# Designing a minibinder against a four-helix bundle copper-binding protein

The target is a four-helix bundle copper-binding protein from Verrucomicrobiota.

Target sequence: MWPPKFSDCIEACNTARRRCERLVTTALAQPDVNVVAATIAIARDCSRIATLTTQLLERGSKYAYPLCDLCAHACEELAKACDKHADIEAFSRCGEACRKCAQECGKLAKMKKPAKR

Starting binder sequence: SEEEEFRRDVREFLELMDRLMRPGGNSRWLRIVLEILDEIEEDNRDDPEFVEELRIRKKRIREVLKERESS

Co-folded model of the target and the binder:
Amino acid sequence: MWPPKFSDCIEACNTARRRCERLVTTALAQPDVNVVAATIAIARDCSRIATLTTQLLERGSKYAYPLCDLCAHACEELAKACDKHADIEAFSRCGEACRKCAQECGKLAKMKKPAKR
Amino acid sequence: SEEEEFRRDVREFLELMDRLMRPGGNSRWLRIVLEILDEIEEDNRDDPEFVEELRIRKKRIREVLKERESS
Repeated sequence: MWPPKFSDCIEACNTARRRCERLVTTALAQPDVNVVAATIAIARDCSRIATLTTQLLERGSKYAYPLCDLCAHACEELAKACDKHADIEAFSRCGEACRKCAQECGKLAKMKKPAKR
Repeated sequence: SEEEEFRRDVREFLELMDRLMRPGGNSRWLRIVLEILDEIEEDNRDDPEFVEELRIRKKRIREVLKERESS
């Protein structure tokens, strides 16, 4: 039986991915890109992790659950990075999406415990 | 087919691994990737060519992580 919350996690990951892409575009347009360069790097990695997570969840892959664990950690780290530049709307919105994504991914990572060792 | 989708998932996962092995990549995330590859290898023990491919990739990940611990 499918866990009941795949759609919530997929939606959160897709939102986070879109906000990561908007963040990168906005950050590259800043007058001093060096100030936000570390956040750009994290956002690019998070975007790829979120994309793969949604793909695995949509296909019903059992490997989606450990990937959700990775996604939650990556999103938490990006949200903290976004807080450093919360005066920029795209960063604040990305941080919000990442916190929601980390919450939803964390739920799935914990729900499907290995029954076999 | 399900086998084609599985191998596509593994290929995409290995591409993510390659990105995390670049300088500046997150070592904690790379260790989680290594754990996922361990699980994939265990689940596919009946395919020795695939298992060998995964072992080669895991060896490279471990080498990168060791280099990062030494610096």

All structures here are predictions, and every statement about binding is inferred from them rather than measured.

## Helices 1 and 2 around target R59, Y63 and P66

The swap D9→N, in binder helix 1, makes the modelled interaction weaker, so the starting design remains the running best. D9 lies against target L56 and forms a salt bridge with target R59, whereas the neutral N9 touches target T51. Binder D12's precursor E12 also leaves target L52, suggesting that removing the charge lets the helix shift in this design.

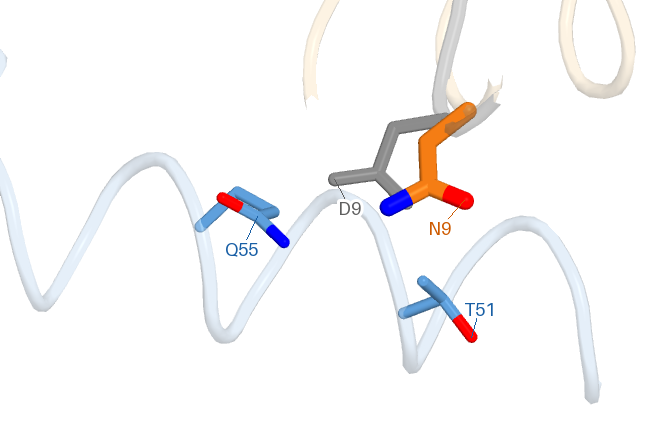
D9→N near target T51 and Q55, with the old binder laid onto the new pose, the old side chain gray, the new one orange and target residues blue. Throughout, dashed lines are the polar contacts of just the one model drawn; only those that persist from model to model count as bonds in the text.

With E5→Q/F13→Y/E42→D, computed binding goes down. Binder F13 rests on target L52, while Y13 reaches target L56, Y63 and L67 and hydrogen-bonds to the backbone of the latter two. Binder position 5 still touches target R59, and position 42 has no lasting contact. Burying a hydroxyl may cost more than its bonds repay, although that swap is not isolated.

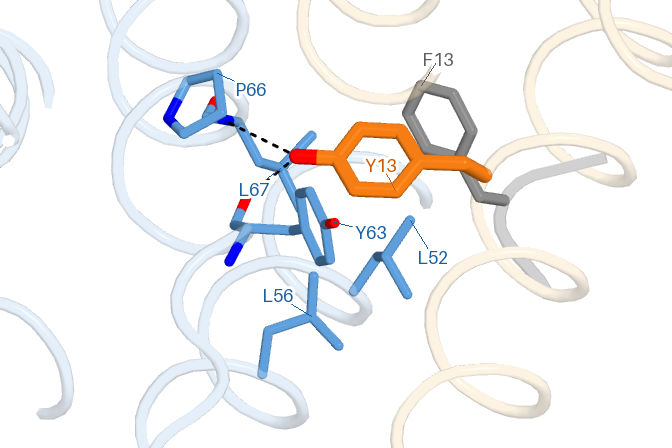
F13→Y among target L52, L56, Y63, P66 and L67.

The helix 2 variant I36→V/E39→D is a poorer predicted binder. Each side chain loses one carbon. V36 still meets target P66, but D39 gives up the glutamate's contact with target Y63 and only grazes P66. This stretch of helix may need more reach than the pair provides.

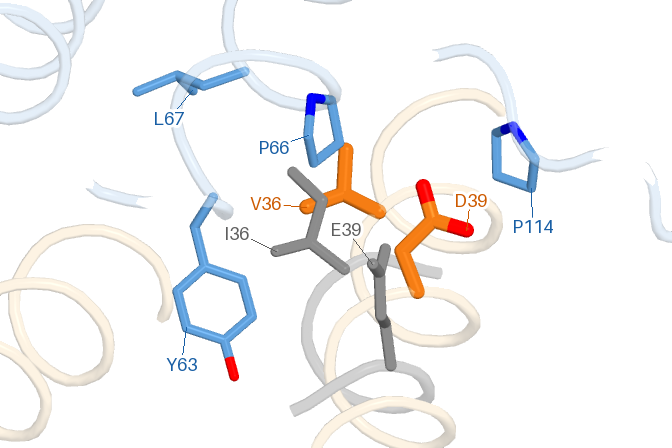
E39→D and I36→V beside target Y63, P66, L67 and P114.

E12→D/F13→I/E39→W is predicted to be advantageous and becomes the running best. Binder D12 keeps the contact with target L52 and adds a salt bridge to target R59, while position 13 moves from target L52 to L67. At position 39, contact with target Y63 gives way to packing against P66 and K113. A broad indole suits a proline ring and the hydrocarbon stem of a lysine, but any of the three swaps could contribute.

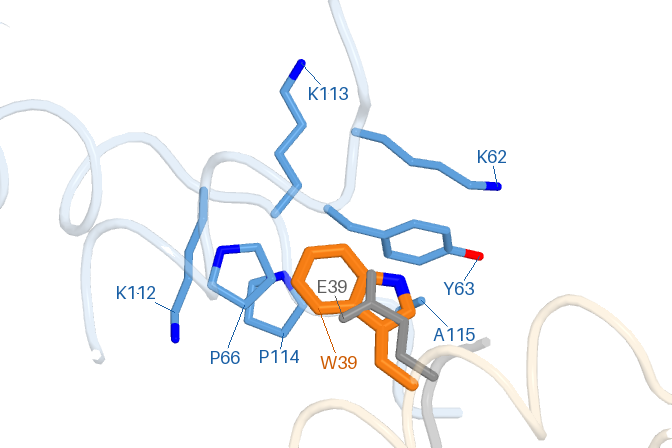
E39→W with target K62, Y63, P66 and K112 to A115.

## The surface around target D45, R48 and I49

Computed binding falls sharply with L16→N/I36→V. In helix 1, L16 covers target I49, whereas N16 lies against target L52. In helix 2, V36 keeps target P66 but loses L67. A polar amide on a hydrophobic patch is a likely cause, since it sheds water without finding good hydrogen-bond partners, though the shorter valine may share the blame.

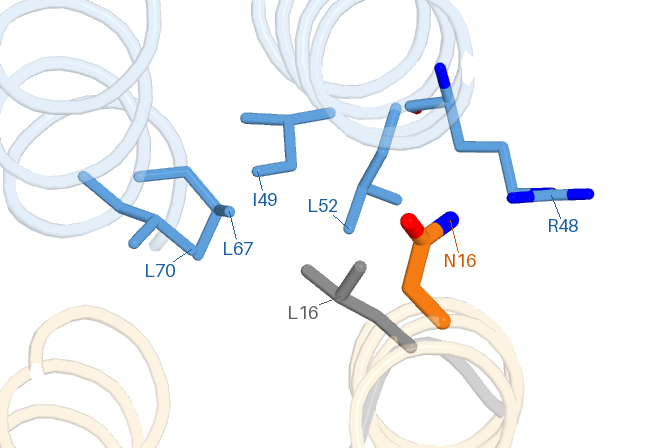
L16→N amid target R48, I49, L52, L67 and L70.

R19→Y/I36→T makes the modelled interaction stronger, and both swaps enter the running best. Y19, in helix 1, gives up the arginine's salt bridge to target D45 but still lies against target R48. T36 retains target P66 and loses L67, as valine does. Plausibly, tyrosine helps by covering R48 without bringing a second positive charge close, though its effect cannot be separated from the threonine's.

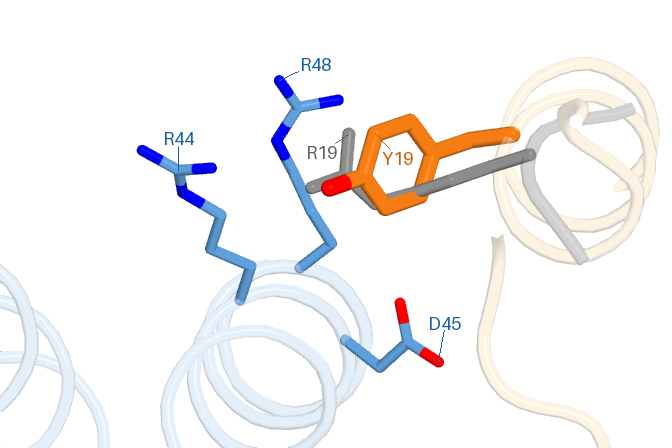
R19→Y next to target R44, D45 and R48.

The variant L16→M/N44→V is inferior by the score. Binder L16 spans target R48, I49 and L52; methionine keeps only L52 and reaches target L70. Binder N44, in helix 2, hydrogen-bonds to target K62 and Y63, which valine's side chain cannot do. Either the altered hydrophobic fit or the missing bonds could explain the decline.

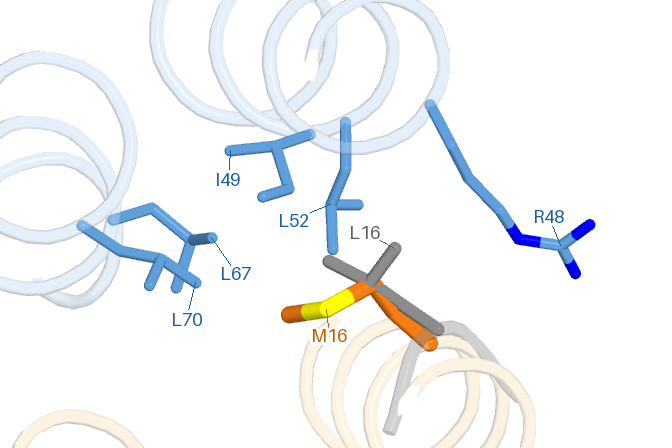
L16→M with target R48, I49, L52, L67 and L70.

I13→V/L20→Y/N44→E gives a much poorer predicted binder. Binder position 13 moves from target Y63 to L52 and L67. E44 preserves the hydrogen bond to target Y63 and forms a salt bridge with target K62. The clearest loss is in helix 1, where L20 rests on target D45 and I49 but Y20 finds no stable partner. The ring may be too bulky for this site.

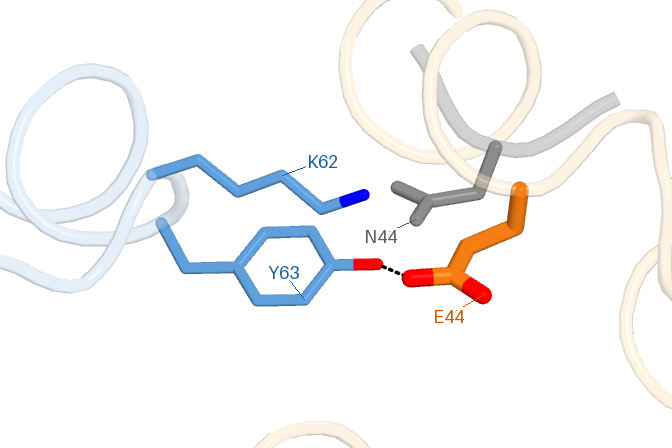
N44→E beside target K62 and Y63.

## Along helix 2, from the target's tail to its I42

D43→R, late in helix 2, is predicted to be damaging. The aspartate only brushes target K62, and the arginine only brushes target P114. Meanwhile binder W39 loses its contacts with target Y65 and D69. The long, positive side chain may disturb the tryptophan or sit poorly near the target's lysines.

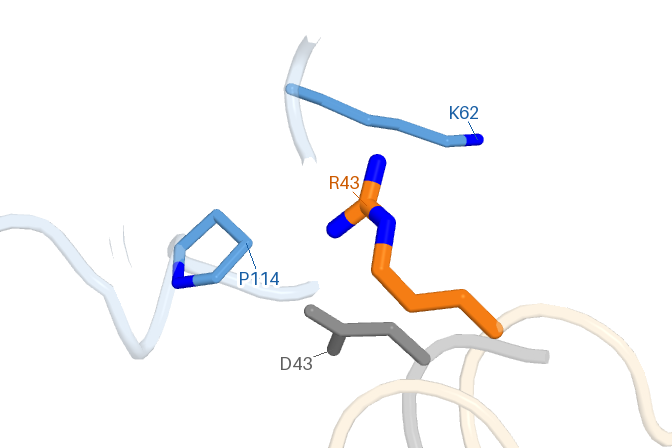
D43→R with target K62 and P114.

The modelled interaction gets weaker with R8→K/V33→A/W39→N. By this stage binder W39 touches target Y65, P66, D69, A109, K112, K113 and P114, and N39 holds none of them. A33 scarcely reaches target L70, which valine covers, and K8 remains near the like charge of target R59 without packing against it. Removing the indole is probably the main cost, although all three swaps lose packing.

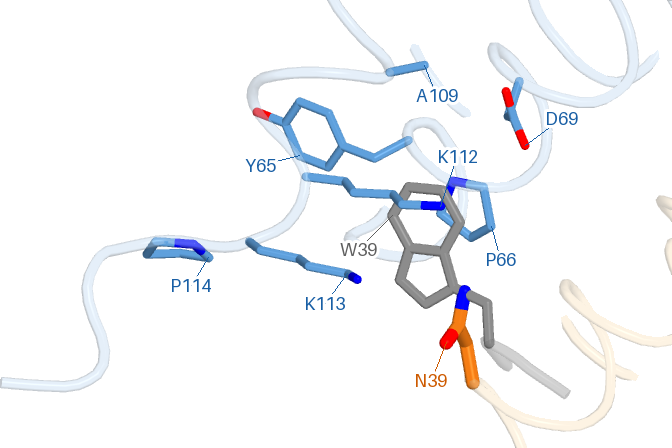
W39→N among target Y65, P66, D69, A109 and K112 to P114.

Y19→I/R28→K/T36→S proves far inferior by the score. Binder I19 still meets target R48, and S36 still meets target P66. K28 loses the arginine's contact with target I42 and only skims H73. Elsewhere, binder L16 and L20 lose target R48 and D45 respectively. Several smaller side chains may loosen the fit together, but the contacts single out no cause.

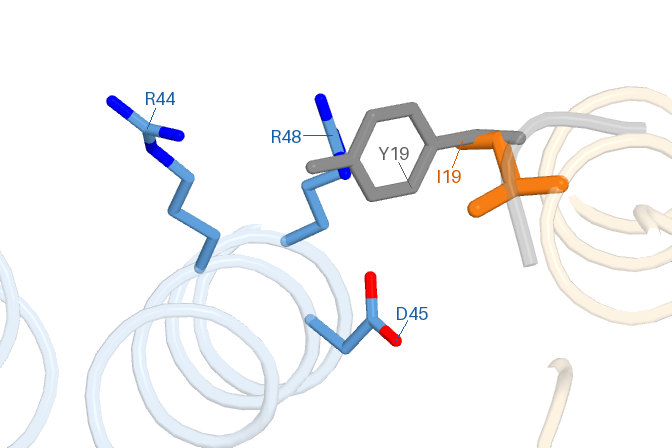
Y19→I near target R44, D45 and R48.

With W29→L, computed binding goes up, and the swap is carried into the running best. Early in helix 2, W29 touches target I42, D45, C46, A74 and E77 and hydrogen-bonds to D45. Leucine keeps only the packing against D45 and A74, but its neighbours gain: binder R22 bonds to the backbone of target A41, binder N26 meets target I42, and binder R28 moves from I42 to target E77. The smaller residue seems to let the adjoining loop settle, so a residue's own contacts can be a poor guide to its worth.

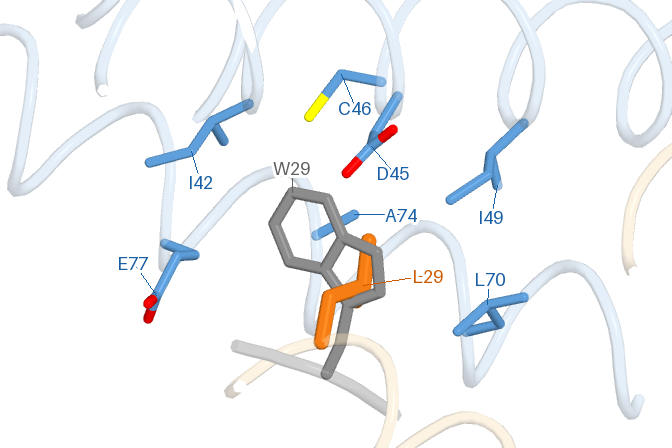
W29→L surrounded by target I42, D45, C46, I49, L70, A74 and E77.

## The edge at target R59 to Y63, and binder positions outside the interface

D9→N/D43→L/V64→A is predicted to be tolerated, with no clear gain, and the running best stays unchanged. This time binder N9 keeps the aspartate's contacts with target L56, S61 and Y63, and a hydrogen bond replaces the salt bridge to target R59. L43 lies against target K62, Y63 and P66 and bonds to K62 through the backbone, while binder N44 loses its own bond to K62. Position 64, in helix 3, stays clear of the target. Gains and losses may cancel.

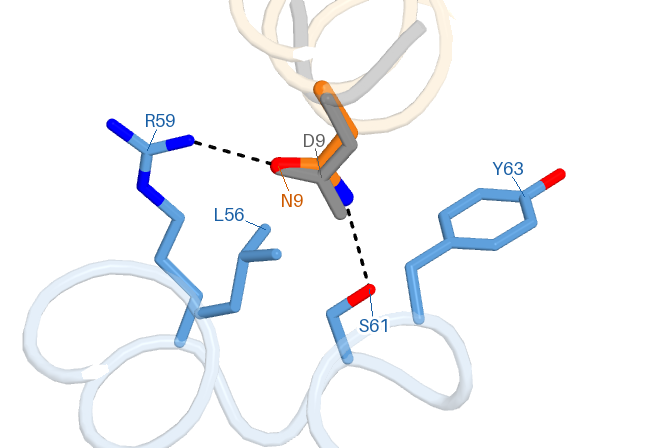
D9→N with target L56, R59, S61 and Y63.

R8→F/N44→Y yields a poorer predicted binder. Binder R8 packs against target R59 despite their like charges; F8 removes the repulsion but also the contact. Y44 hardly reaches target Y63 and loses the asparagine's hydrogen bonds to K62 and Y63. Neither ring appears to replace what the polar residue supplies.

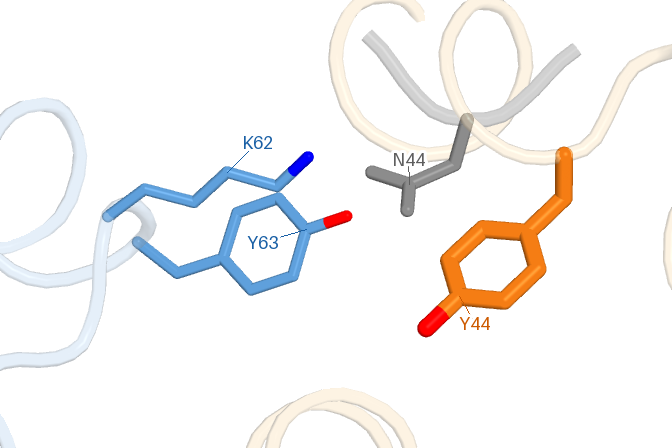
N44→Y next to target K62 and Y63.

D9→N/D43→L leaves computed binding about level and is not carried forward. Both residues make the same contacts as they do alongside V64→A, so that helix 3 swap seems to matter little. The contrast with D9→N in the starting design suggests that asparagine is acceptable when the surrounding interface holds it near target R59 and S61.

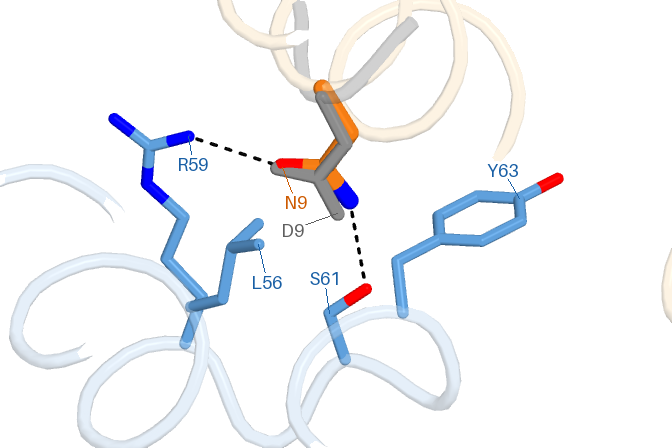
D9→N beside target L56, R59, S61 and Y63.

The pair R45→L/I61→A is predicted to be damaging. Neither binder position, 45 in a loop or 61 in helix 3, has a lasting target contact before or after, so direct contacts do not explain the result. Binder L20 does lose target D45 and I49, and binder D9 loses target Y63, which may reflect a change in how the binder's helices sit together.

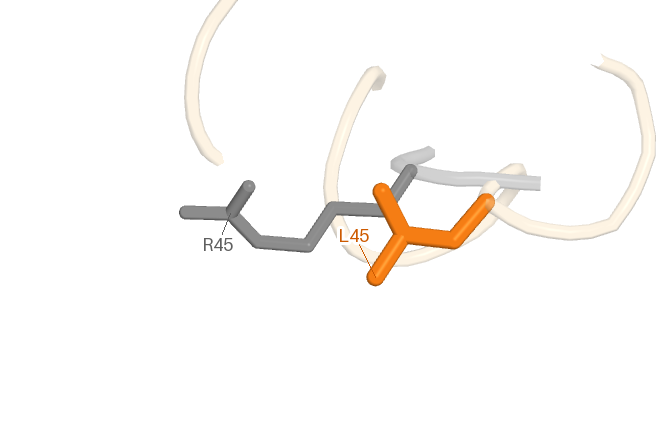
R45→L, with no target residue close enough to draw.

N44→S/S70→A weakens the modelled interaction. Binder S44 loses the hydrogen bonds to target K62 and Y63, probably because serine is too short, while position 70 in helix 3 stays off the target. Binder L20 again parts from target D45 and I49, so the cost may extend across the interface.

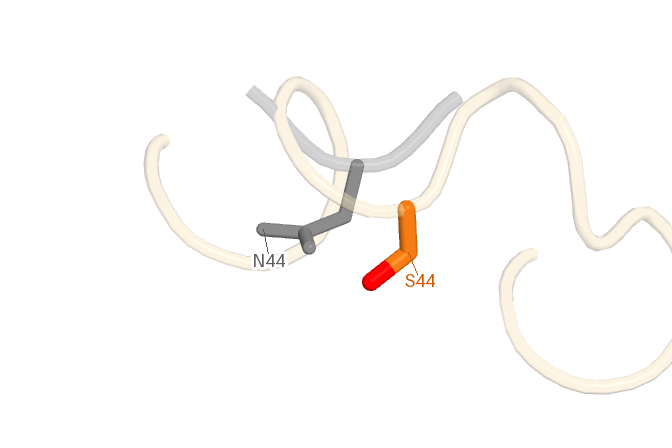
N44→S, with the old binder laid onto the new pose and no target residue near enough to draw.

D43→L alone is about equal by the score and is not adopted. In place of aspartate's faint touch on target K62, leucine packs against target K62, Y63 and P66 and makes a backbone hydrogen bond to K62. Binder N44 once more loses its bond to that lysine, so the swap appears to trade one interaction for another.

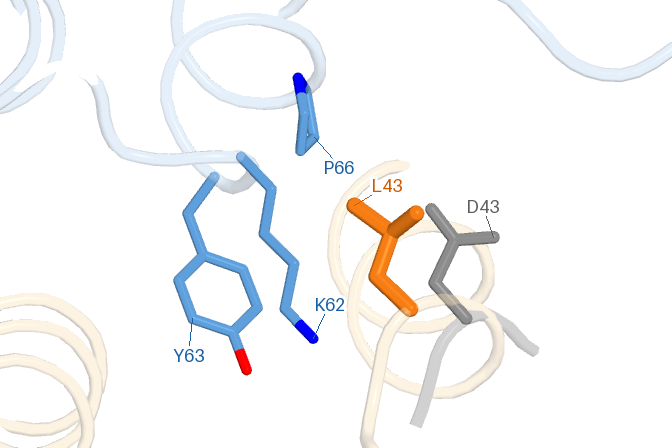
D43→L with target K62, Y63 and P66.

## The whole interface

The best design overall carries E12→D/F13→I/R19→Y/W29→L/I36→T/E39→W. It is a far better predicted binder than the starting design, and its interface is modelled with confidence.

Final sequence: SEEEEFRRDVRDILELMDYLMRPGGNSRLLRIVLETLDWIEEDNRDDPEFVEELRIRKKRIREVLKERESS

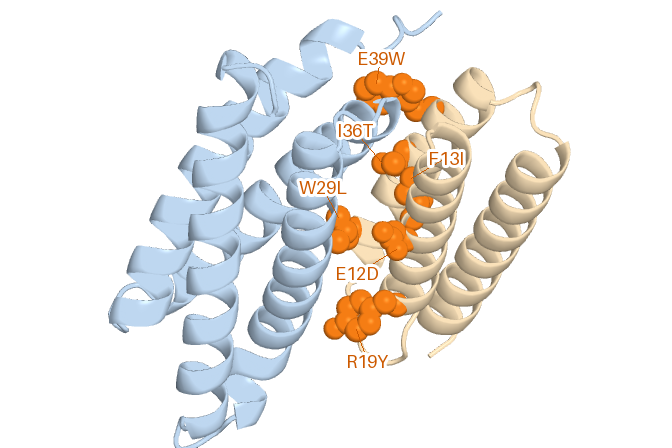
The final complex, with the target pale blue, the binder pale orange and side chains that differ from the start as orange spheres.

On binder helix 1, the predictions favor aspartates at 9 and 12 around target R59, isoleucine at 13 against target Y63, and leucines at 16 and 20 over the patch around target I49. An uncharged tyrosine at 19 suits target R48.

On helix 2, they favor leucine over tryptophan at 29, valine at 33 against target L70, and threonine at 36 against target P66. A large aromatic at 39 fits between P66 and the target's tail, and asparagine at 44 bonds to target K62 and Y63. Position 43 accepts aspartate or leucine. Apart from those at 29 and 43, these helix 2 preferences rest on combined swaps and are less certain, as are most of those on helix 1.

The predictions argue against a polar residue at binder position 16, a bulky ring at 20, a short polar residue at 39, arginine at 43, and replacements at 44 that abandon its hydrogen bonds. They also favor leaving binder R45 and I61 in place, since even swaps outside the interface can lower computed binding.